# Tuning a minibinder against a histidine kinase

The target is a histidine kinase from Alphaproteobacteria, or possibly one domain of it. Its binding site spans helices and a connecting loop, with a mix of hydrophobic, polar and charged residues.

Target sequence: MTLGGDGTAAFGRPGGESSRKACTRPIDLAHLSRQTLGDREIEREVLDLFVQQAVSVCDQLGAASPVERLRLAHALKGAARGVGAFAIADCVGRIETQPDDSGAVRHLSALIEEARDFIASISR

Starting 66-residue minibinder: GPTLDRVQAVLRGEQPLLFEAYRKFWPQFKARYLDPAAGVEDPRTRQAMYEALGQLEAAVREADAQ

A model of the two together, with the target as the first chain:
Amino acid sequence: MTLGGDGTAAFGRPGGESSRKACTRPIDLAHLSRQTLGDREIEREVLDLFVQQAVSVCDQLGAASPVERLRLAHALKGAARGVGAFAIADCVGRIETQPDDSGAVRHLSALIEEARDFIASISR
Amino acid sequence: GPTLDRVQAVLRGEQPLLFEAYRKFWPQFKARYLDPAAGVEDPRTRQAMYEALGQLEAAVREADAQ
Repeated sequence: MTLGGDGTAAFGRPGGESSRKACTRPIDLAHLSRQTLGDREIEREVLDLFVQQAVSVCDQLGAASPVERLRLAHALKGAARGVGAFAIADCVGRIETQPDDSGAVRHLSALIEEARDFIASISR
Repeated sequence: GPTLDRVQAVLRGEQPLLFEAYRKFWPQFKARYLDPAAGVEDPRTRQAMYEALGQLEAAVREADAQ
């Protein structure tokens, strides 16, 4: 009898899809490496620029007009997809298409903080 | 190949932060990519590489002039 067998979610159980789960981190580093052709200095700069834009967008969304909100969300979505921040891209896509979803902005803030922590952890 | 694909994606605006990073490190980046273009044996592919890199350099210079 295993202690985790009584309705526990599949996460944390032995299972075969480890490579895909490893790619669920805030930044898909394999994707980023393909985009930068493995250039570590370029990768660091791209990530720094991304965090700056993400924080700026998140700070502006609360006061943005509908036109500004769409423009900011669309731009961050493109940047996020480019660097491999796919959870952020999905979240800001919801903000772009569902303006009444105030929870998405709070979720975006949490995702950005996770990404900053992750980037700091791989940069020392 | 992968280099041409990346340069073209930047030129199409699909990688805006990569473009900004290329601007910052342009001399080093330009030097890194010249050797792969020179090593491409197919003349048409080699010409396409040089043309794409030239277009990227022009875009960098235009952005820096503003």

Every complex here is modeled, and every binding outcome is a prediction rather than a measurement. Each round mutates the current lead, meaning the best binder so far.

## Round 1: Gln15→Lys

The binder's loop residue Gln15 hydrogen-bonds to target Gln35 and the backbone of Gly82. Incorporating Gln15→Lys is predicted to reduce affinity. Lysine only grazes Gly82, and the binder shifts, losing contacts with target Leu37 and Ile42. The amide probably helps position the loop.

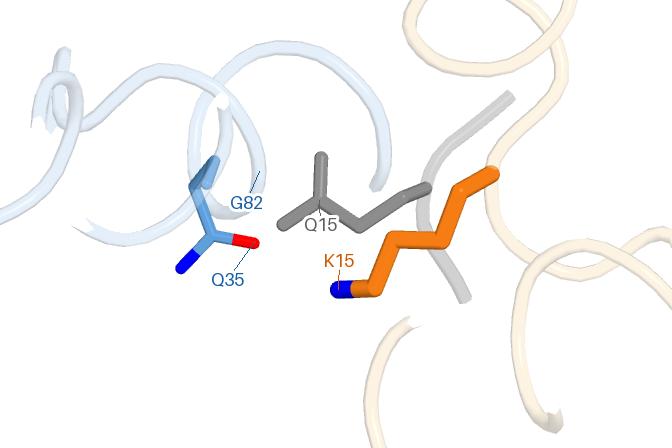
Gln15→Lys beside target Gln35 and Gly82, with the old side chain gray, the new one orange and target residues blue. Throughout, dashed lines are the polar contacts of just the one model drawn; some don't hold up in repeat predictions, and the text doesn't count them.

## Round 2: Leu17→Phe

Leu17, in binder helix 2, rests against target Leu49, Phe50 and Ala79. With the starting design as the baseline, Leu17→Phe sharply lowers predicted affinity. The binder docks differently, placing the ring against target Leu32, Gln35, Thr36 and Val46, which suggests that it fits leucine's patch poorly.

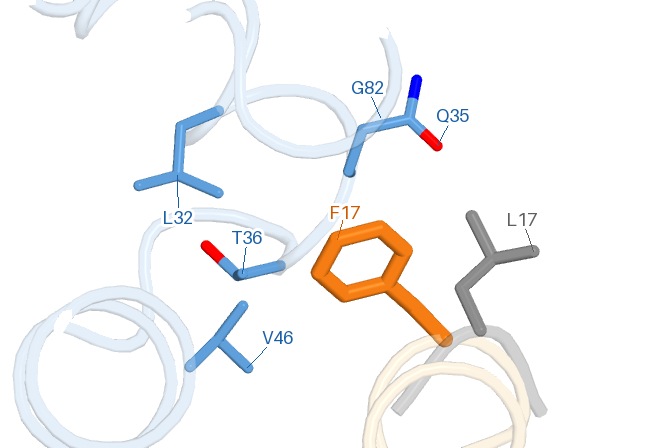
Leu17→Phe with target Leu32, Gln35, Thr36 and Val46, the old binder overlaid on the new pose.

## Round 3: Gln15→Ser

Serine replaces the glutamine that reaches target Gln35 and Gly82. The modeled binder now binds much less readily. Ser15 only brushes Gln35, apparently too short to keep the hydrogen bonds, and binder Arg6 ends up near the similarly charged target Arg34. The starting design remains the current lead.

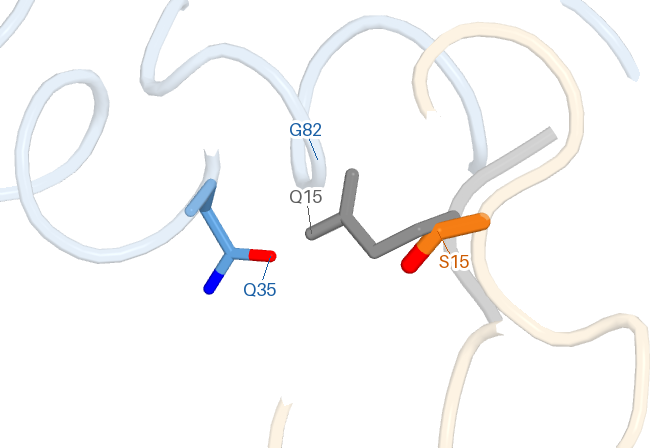
Gln15→Ser with target Gln35 and Gly82.

## Round 4: Arg6→Val/Leu17→Lys

Arg6, in binder helix 1, hydrogen-bonds to target Gln35 and touches Leu37, while binder Leu17 covers target Leu49, Phe50 and Ala79. As I read the prediction, Arg6→Val/Leu17→Lys is a large gain for binding, and it becomes the current lead.

Val6 sits against Gln35, and Lys17 retains only Leu49. Binder Leu18 gains contact with target Gln35 and Val46, and binder Gln15 trades its earlier hydrogen bonds for the backbone of target Gly78. This round alone cannot say which mutation helps.

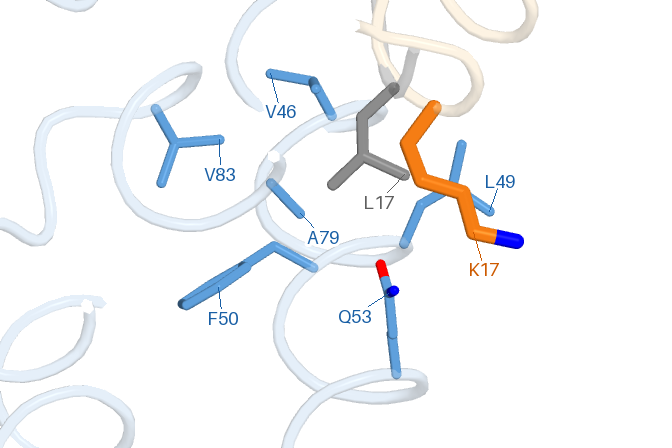
Leu17→Lys amid target residues including Leu49, Phe50 and Ala79.

## Round 5: Ala21→Gly/Arg32→Gly

Ala21, in binder helix 2, touches target Glu45 and Val46. Arg32, in helix 3, forms a salt bridge with target Asp39 and hydrogen-bonds to the Leu37 backbone. Incorporating Ala21→Gly/Arg32→Gly is expected to reduce affinity greatly. No reliable binding pose emerges. Glycine removes side-chain contacts and tends to loosen helices, so either mutation could be responsible.

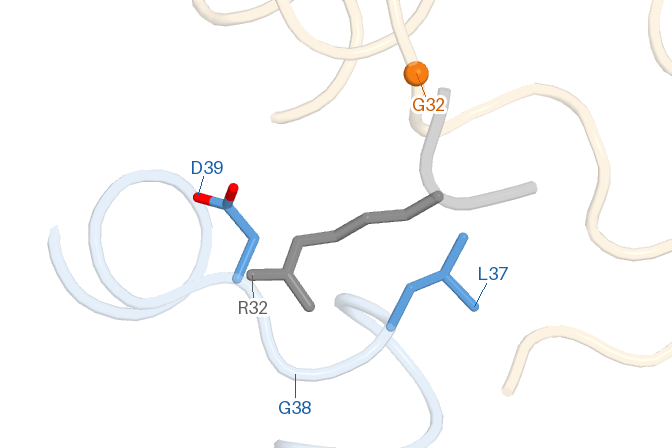
Arg32→Gly overlaid on the earlier pose, with target Leu37, Gly38 and Asp39.

## Round 6: Thr3→Trp/Phe29→Ile

Thr3, in binder helix 1, skims target Leu37, and Phe29, in helix 3, leans on target Leu37 and Ile42. Relative to the current lead, Thr3→Trp/Phe29→Ile steeply lowers computed affinity. The binder's placement becomes uncertain, so contacts cannot separate the effect of adding a bulky ring from that of removing one.

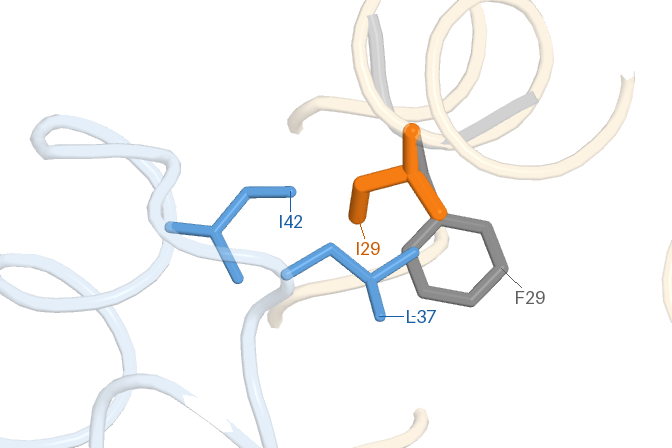
Phe29→Ile from the double mutant, overlaid on the earlier pose with target Leu37 and Ile42.

## Round 7: Phe29→Ile

This time only Phe29, the ring against target Leu37 and Ile42, changes. The binder is now predicted to bind far less readily, again without a dependable pose. This mutation is therefore damaging by itself, perhaps because a shorter, branched side chain cannot span the same surface. The effect of Thr3→Trp remains unknown.

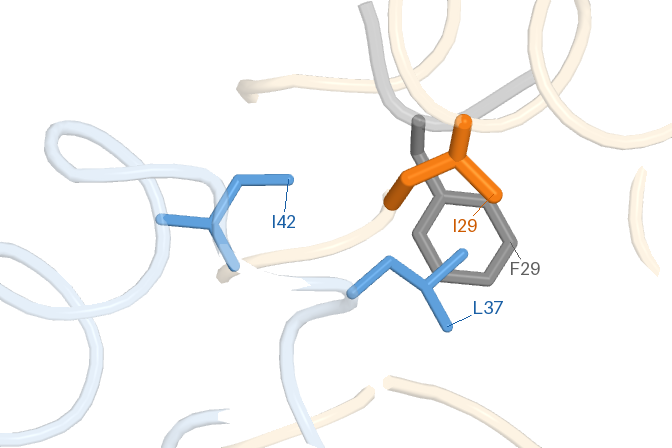
Phe29→Ile alone, overlaid on the earlier pose with target Leu37 and Ile42.

## Round 8: Leu18→Asn

Leu18, in binder helix 2, nestles against target Gln35 and Val46. To my eye, Leu18→Asn is a heavy loss for predicted binding. The model cannot place the variant with confidence. A plausible cause is the cost of burying a polar amide where a hydrocarbon fits.

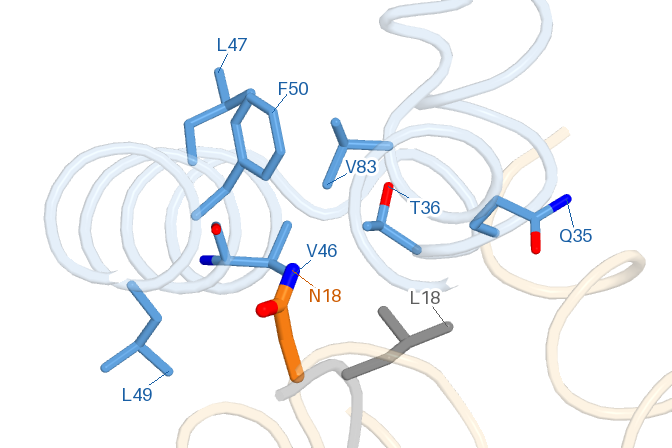
Leu18→Asn overlaid on the earlier pose, near target residues including Gln35, Thr36 and Val46.

## Round 9: Lys17→Leu

Binder Lys17 touches only target Leu49. Incorporating Lys17→Leu, which restores the starting residue, is predicted to boost affinity, and this variant becomes the current lead. Leucine regains target Phe50 and Ala79, a nonpolar surface that presumably suits it better than it suits lysine.

The binder now differs from the start only by Arg6→Val, which identifies valine as the source of the gain in round 4. A helpful mutation can hide a costly partner.

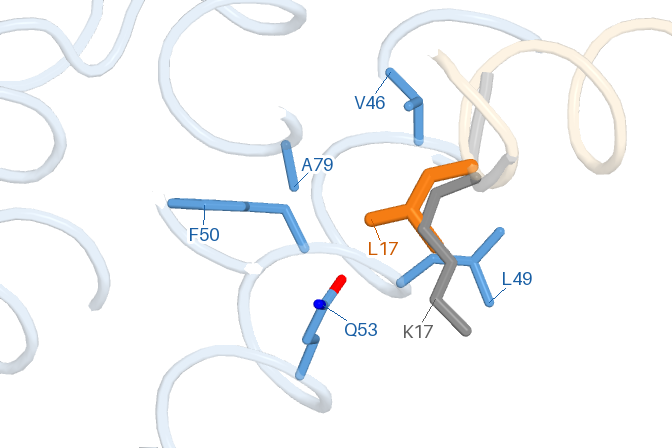
Lys17→Leu with target Val46, Leu49, Phe50, Gln53 and Ala79.

## Round 10: Pro43→Glu

Pro43, in binder helix 4, has no lasting contact with the target. Against the current lead, Pro43→Glu greatly lowers predicted affinity. Glutamate makes no lasting contact either, although binder Pro2 replaces Thr3 against target Leu37. The contacts do not explain a loss this large.

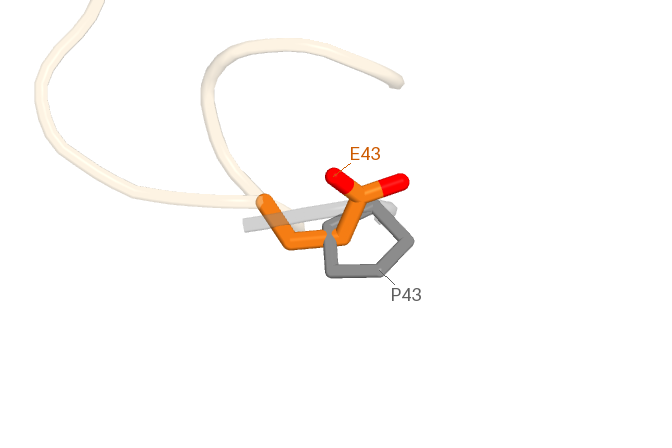
Pro43→Glu, with no target residue near enough to draw.

## Round 11: Leu17→Phe

With Val6 in place, phenylalanine again replaces the leucine facing target Leu49, Phe50 and Ala79. The modeled binder now binds less readily. The ring keeps those partners and adds target Gln53, but binder Gln15 loses its hydrogen bond to target Gly78. The extra bulk may nudge the neighboring loop out of position.

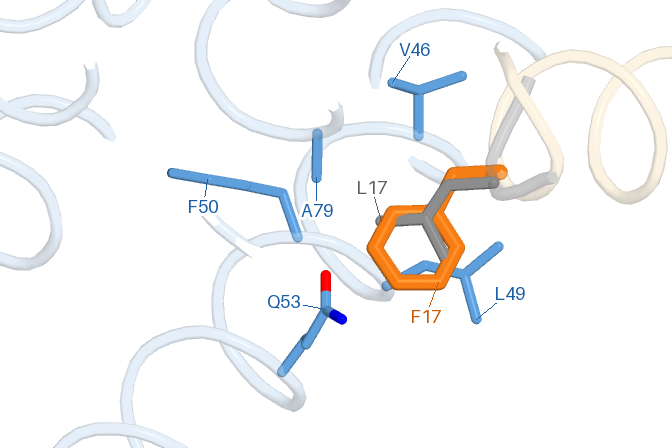
Leu17→Phe with target Val46, Leu49, Phe50, Gln53 and Ala79.

## Round 12: Phe25→Tyr

Phe25, in a binder loop, lies across target Glu41, Ile42 and Glu45. I read Phe25→Tyr as a major loss for computed binding. Tyrosine loses Ile42, and the hydrogen bonds from binder Gln28 to target Asp39 and Glu41 disappear, as does that from binder Arg32 to target Leu37. Making room for the hydroxyl seems to disturb this whole stretch.

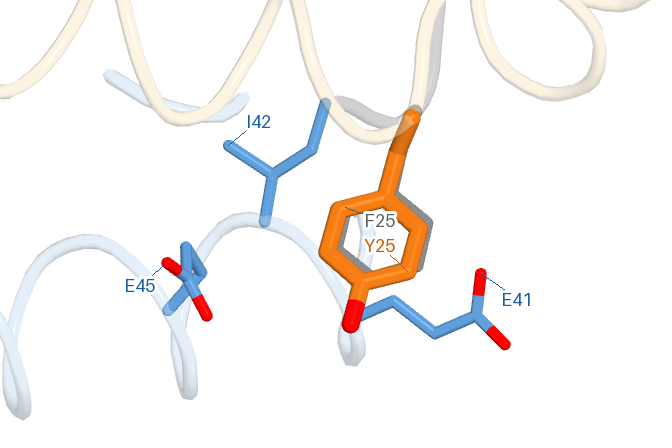
Phe25→Tyr with target Glu41, Ile42 and Glu45.

## Round 13: Leu17→Tyr/Gln28→Arg

Binder Leu17 meets target Leu49, Phe50 and Ala79, while Gln28, in binder helix 3, hydrogen-bonds to target Asp39 and Glu41. Incorporating Leu17→Tyr/Gln28→Arg is expected to cut affinity severely.

Tyr17 leaves Phe50 and hydrogen-bonds to the backbone of target Ala79, Gly82 and Val83. Arg28 forms a salt bridge with Asp39. These new polar contacts may not repay the cost of shedding water, though neither mutation can be singled out.

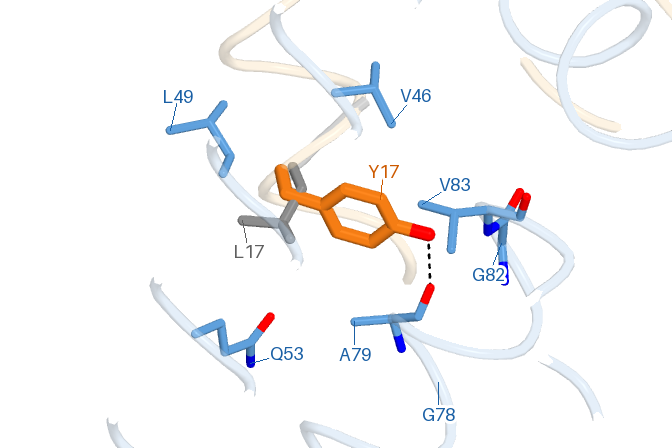
Leu17→Tyr amid target residues including Leu49, Ala79, Gly82 and Val83.

## Round 14: Arg32→Met

Binder Arg32 pairs with target Asp39 and hydrogen-bonds to the Leu37 backbone. With Arg32→Met, the binder is predicted to bind about as before, and the current lead keeps arginine. Methionine still touches both residues without those polar bonds, and binder Gln28 loses its bond to Asp39. Packing by a long side chain may matter more here than charge.

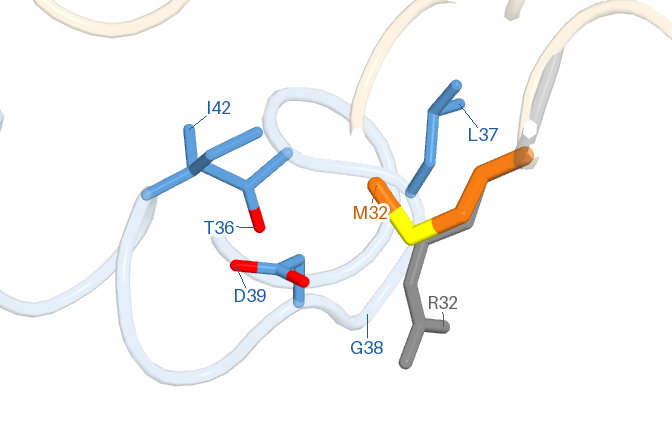
Arg32→Met with target Thr36, Leu37, Gly38, Asp39 and Ile42.

## Round 15: Val6→Gln

Binder Val6 rests on target Gln35. The way I see the prediction, Val6→Gln is a large loss for binding. Glutamine hydrogen-bonds to the backbone of target Arg34, while binder Gln15 switches from target Gly78 back to Gln35. Since arginine also fares poorly here, a compact nonpolar residue probably seats the binder better than a long polar one.

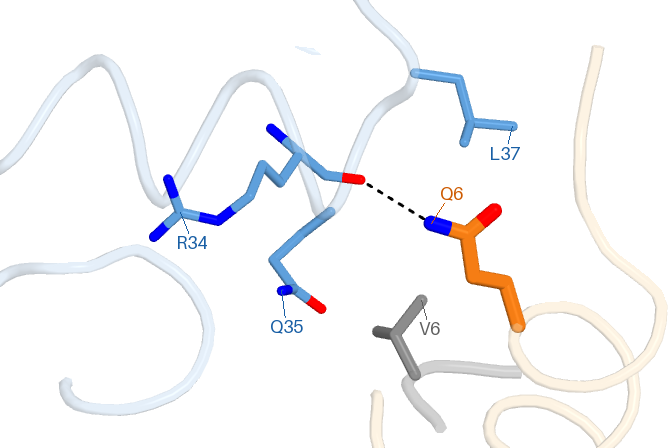
Val6→Gln with target Arg34, Gln35 and Leu37.

## Round 16: Pro36→Ile

Pro36, in binder helix 3, makes no persistent target contact. With the current lead as the baseline, Pro36→Ile raises predicted affinity, and it is kept. Isoleucine reaches target Leu37, joining binder Thr3, Phe29, Arg32 and Tyr33 around it. Fuller burial of that leucine is a likely reason, and removing proline may also steady the helix.

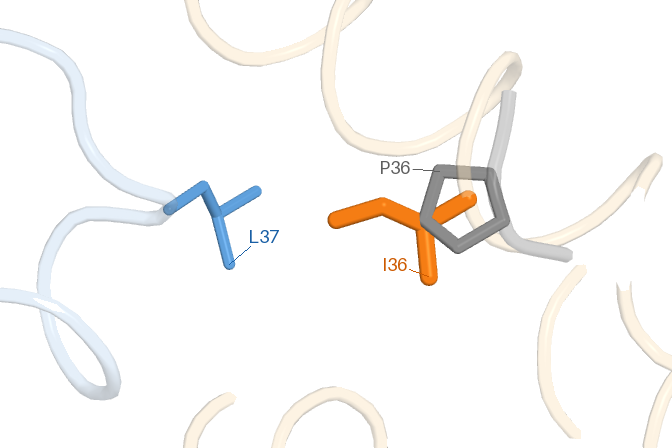
Pro36→Ile with target Leu37.

## What this target wants from a binder

The best design carries Arg6→Val/Pro36→Ile. It is predicted to bind far better than the start, through a confidently modeled interface.

Final sequence: GPTLDVVQAVLRGEQPLLFEAYRKFWPQFKARYLDIAAGVEDPRTRQAMYEALGQLEAAVREADAQ

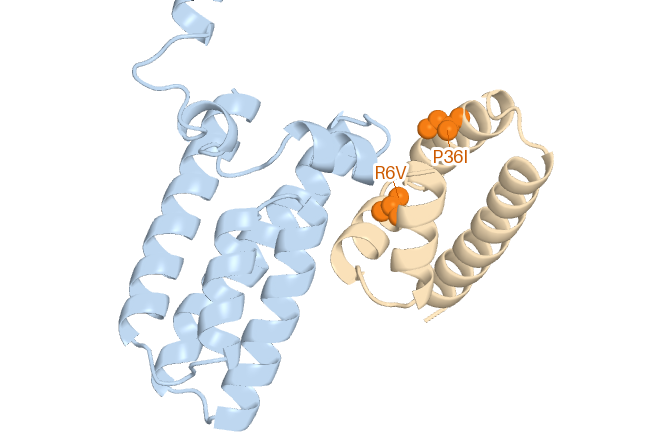
The final complex, with the target pale blue, the binder pale orange and the changed side chains, Val6 and Ile36, as orange spheres.

The predictions favor closely fitted hydrophobic side chains. Binder Phe29 and Ile36 cover target Leu37, and binder Phe25 and Phe29 cover target Ile42. Leucine is the best residue tried at binder position 17, facing target Leu49, Phe50 and Ala79. Beside target Gln35, the models prefer a compact valine at position 6 and leucine at 18.

Among polar contacts, they favor glutamine at binder position 15, within reach of the target backbone. Binder Lys24 and Gln28 engage the target's acidic residues, though neither is tested alone, and position 32 accepts either arginine or methionine.

The predictions argue against phenylalanine or lysine at binder position 17, long polar residues at 6, asparagine at 18, tyrosine at 25, isoleucine at 29 and paired glycines at 21 and 32. They also favor keeping Pro43 over glutamate, despite its lack of steady target contact.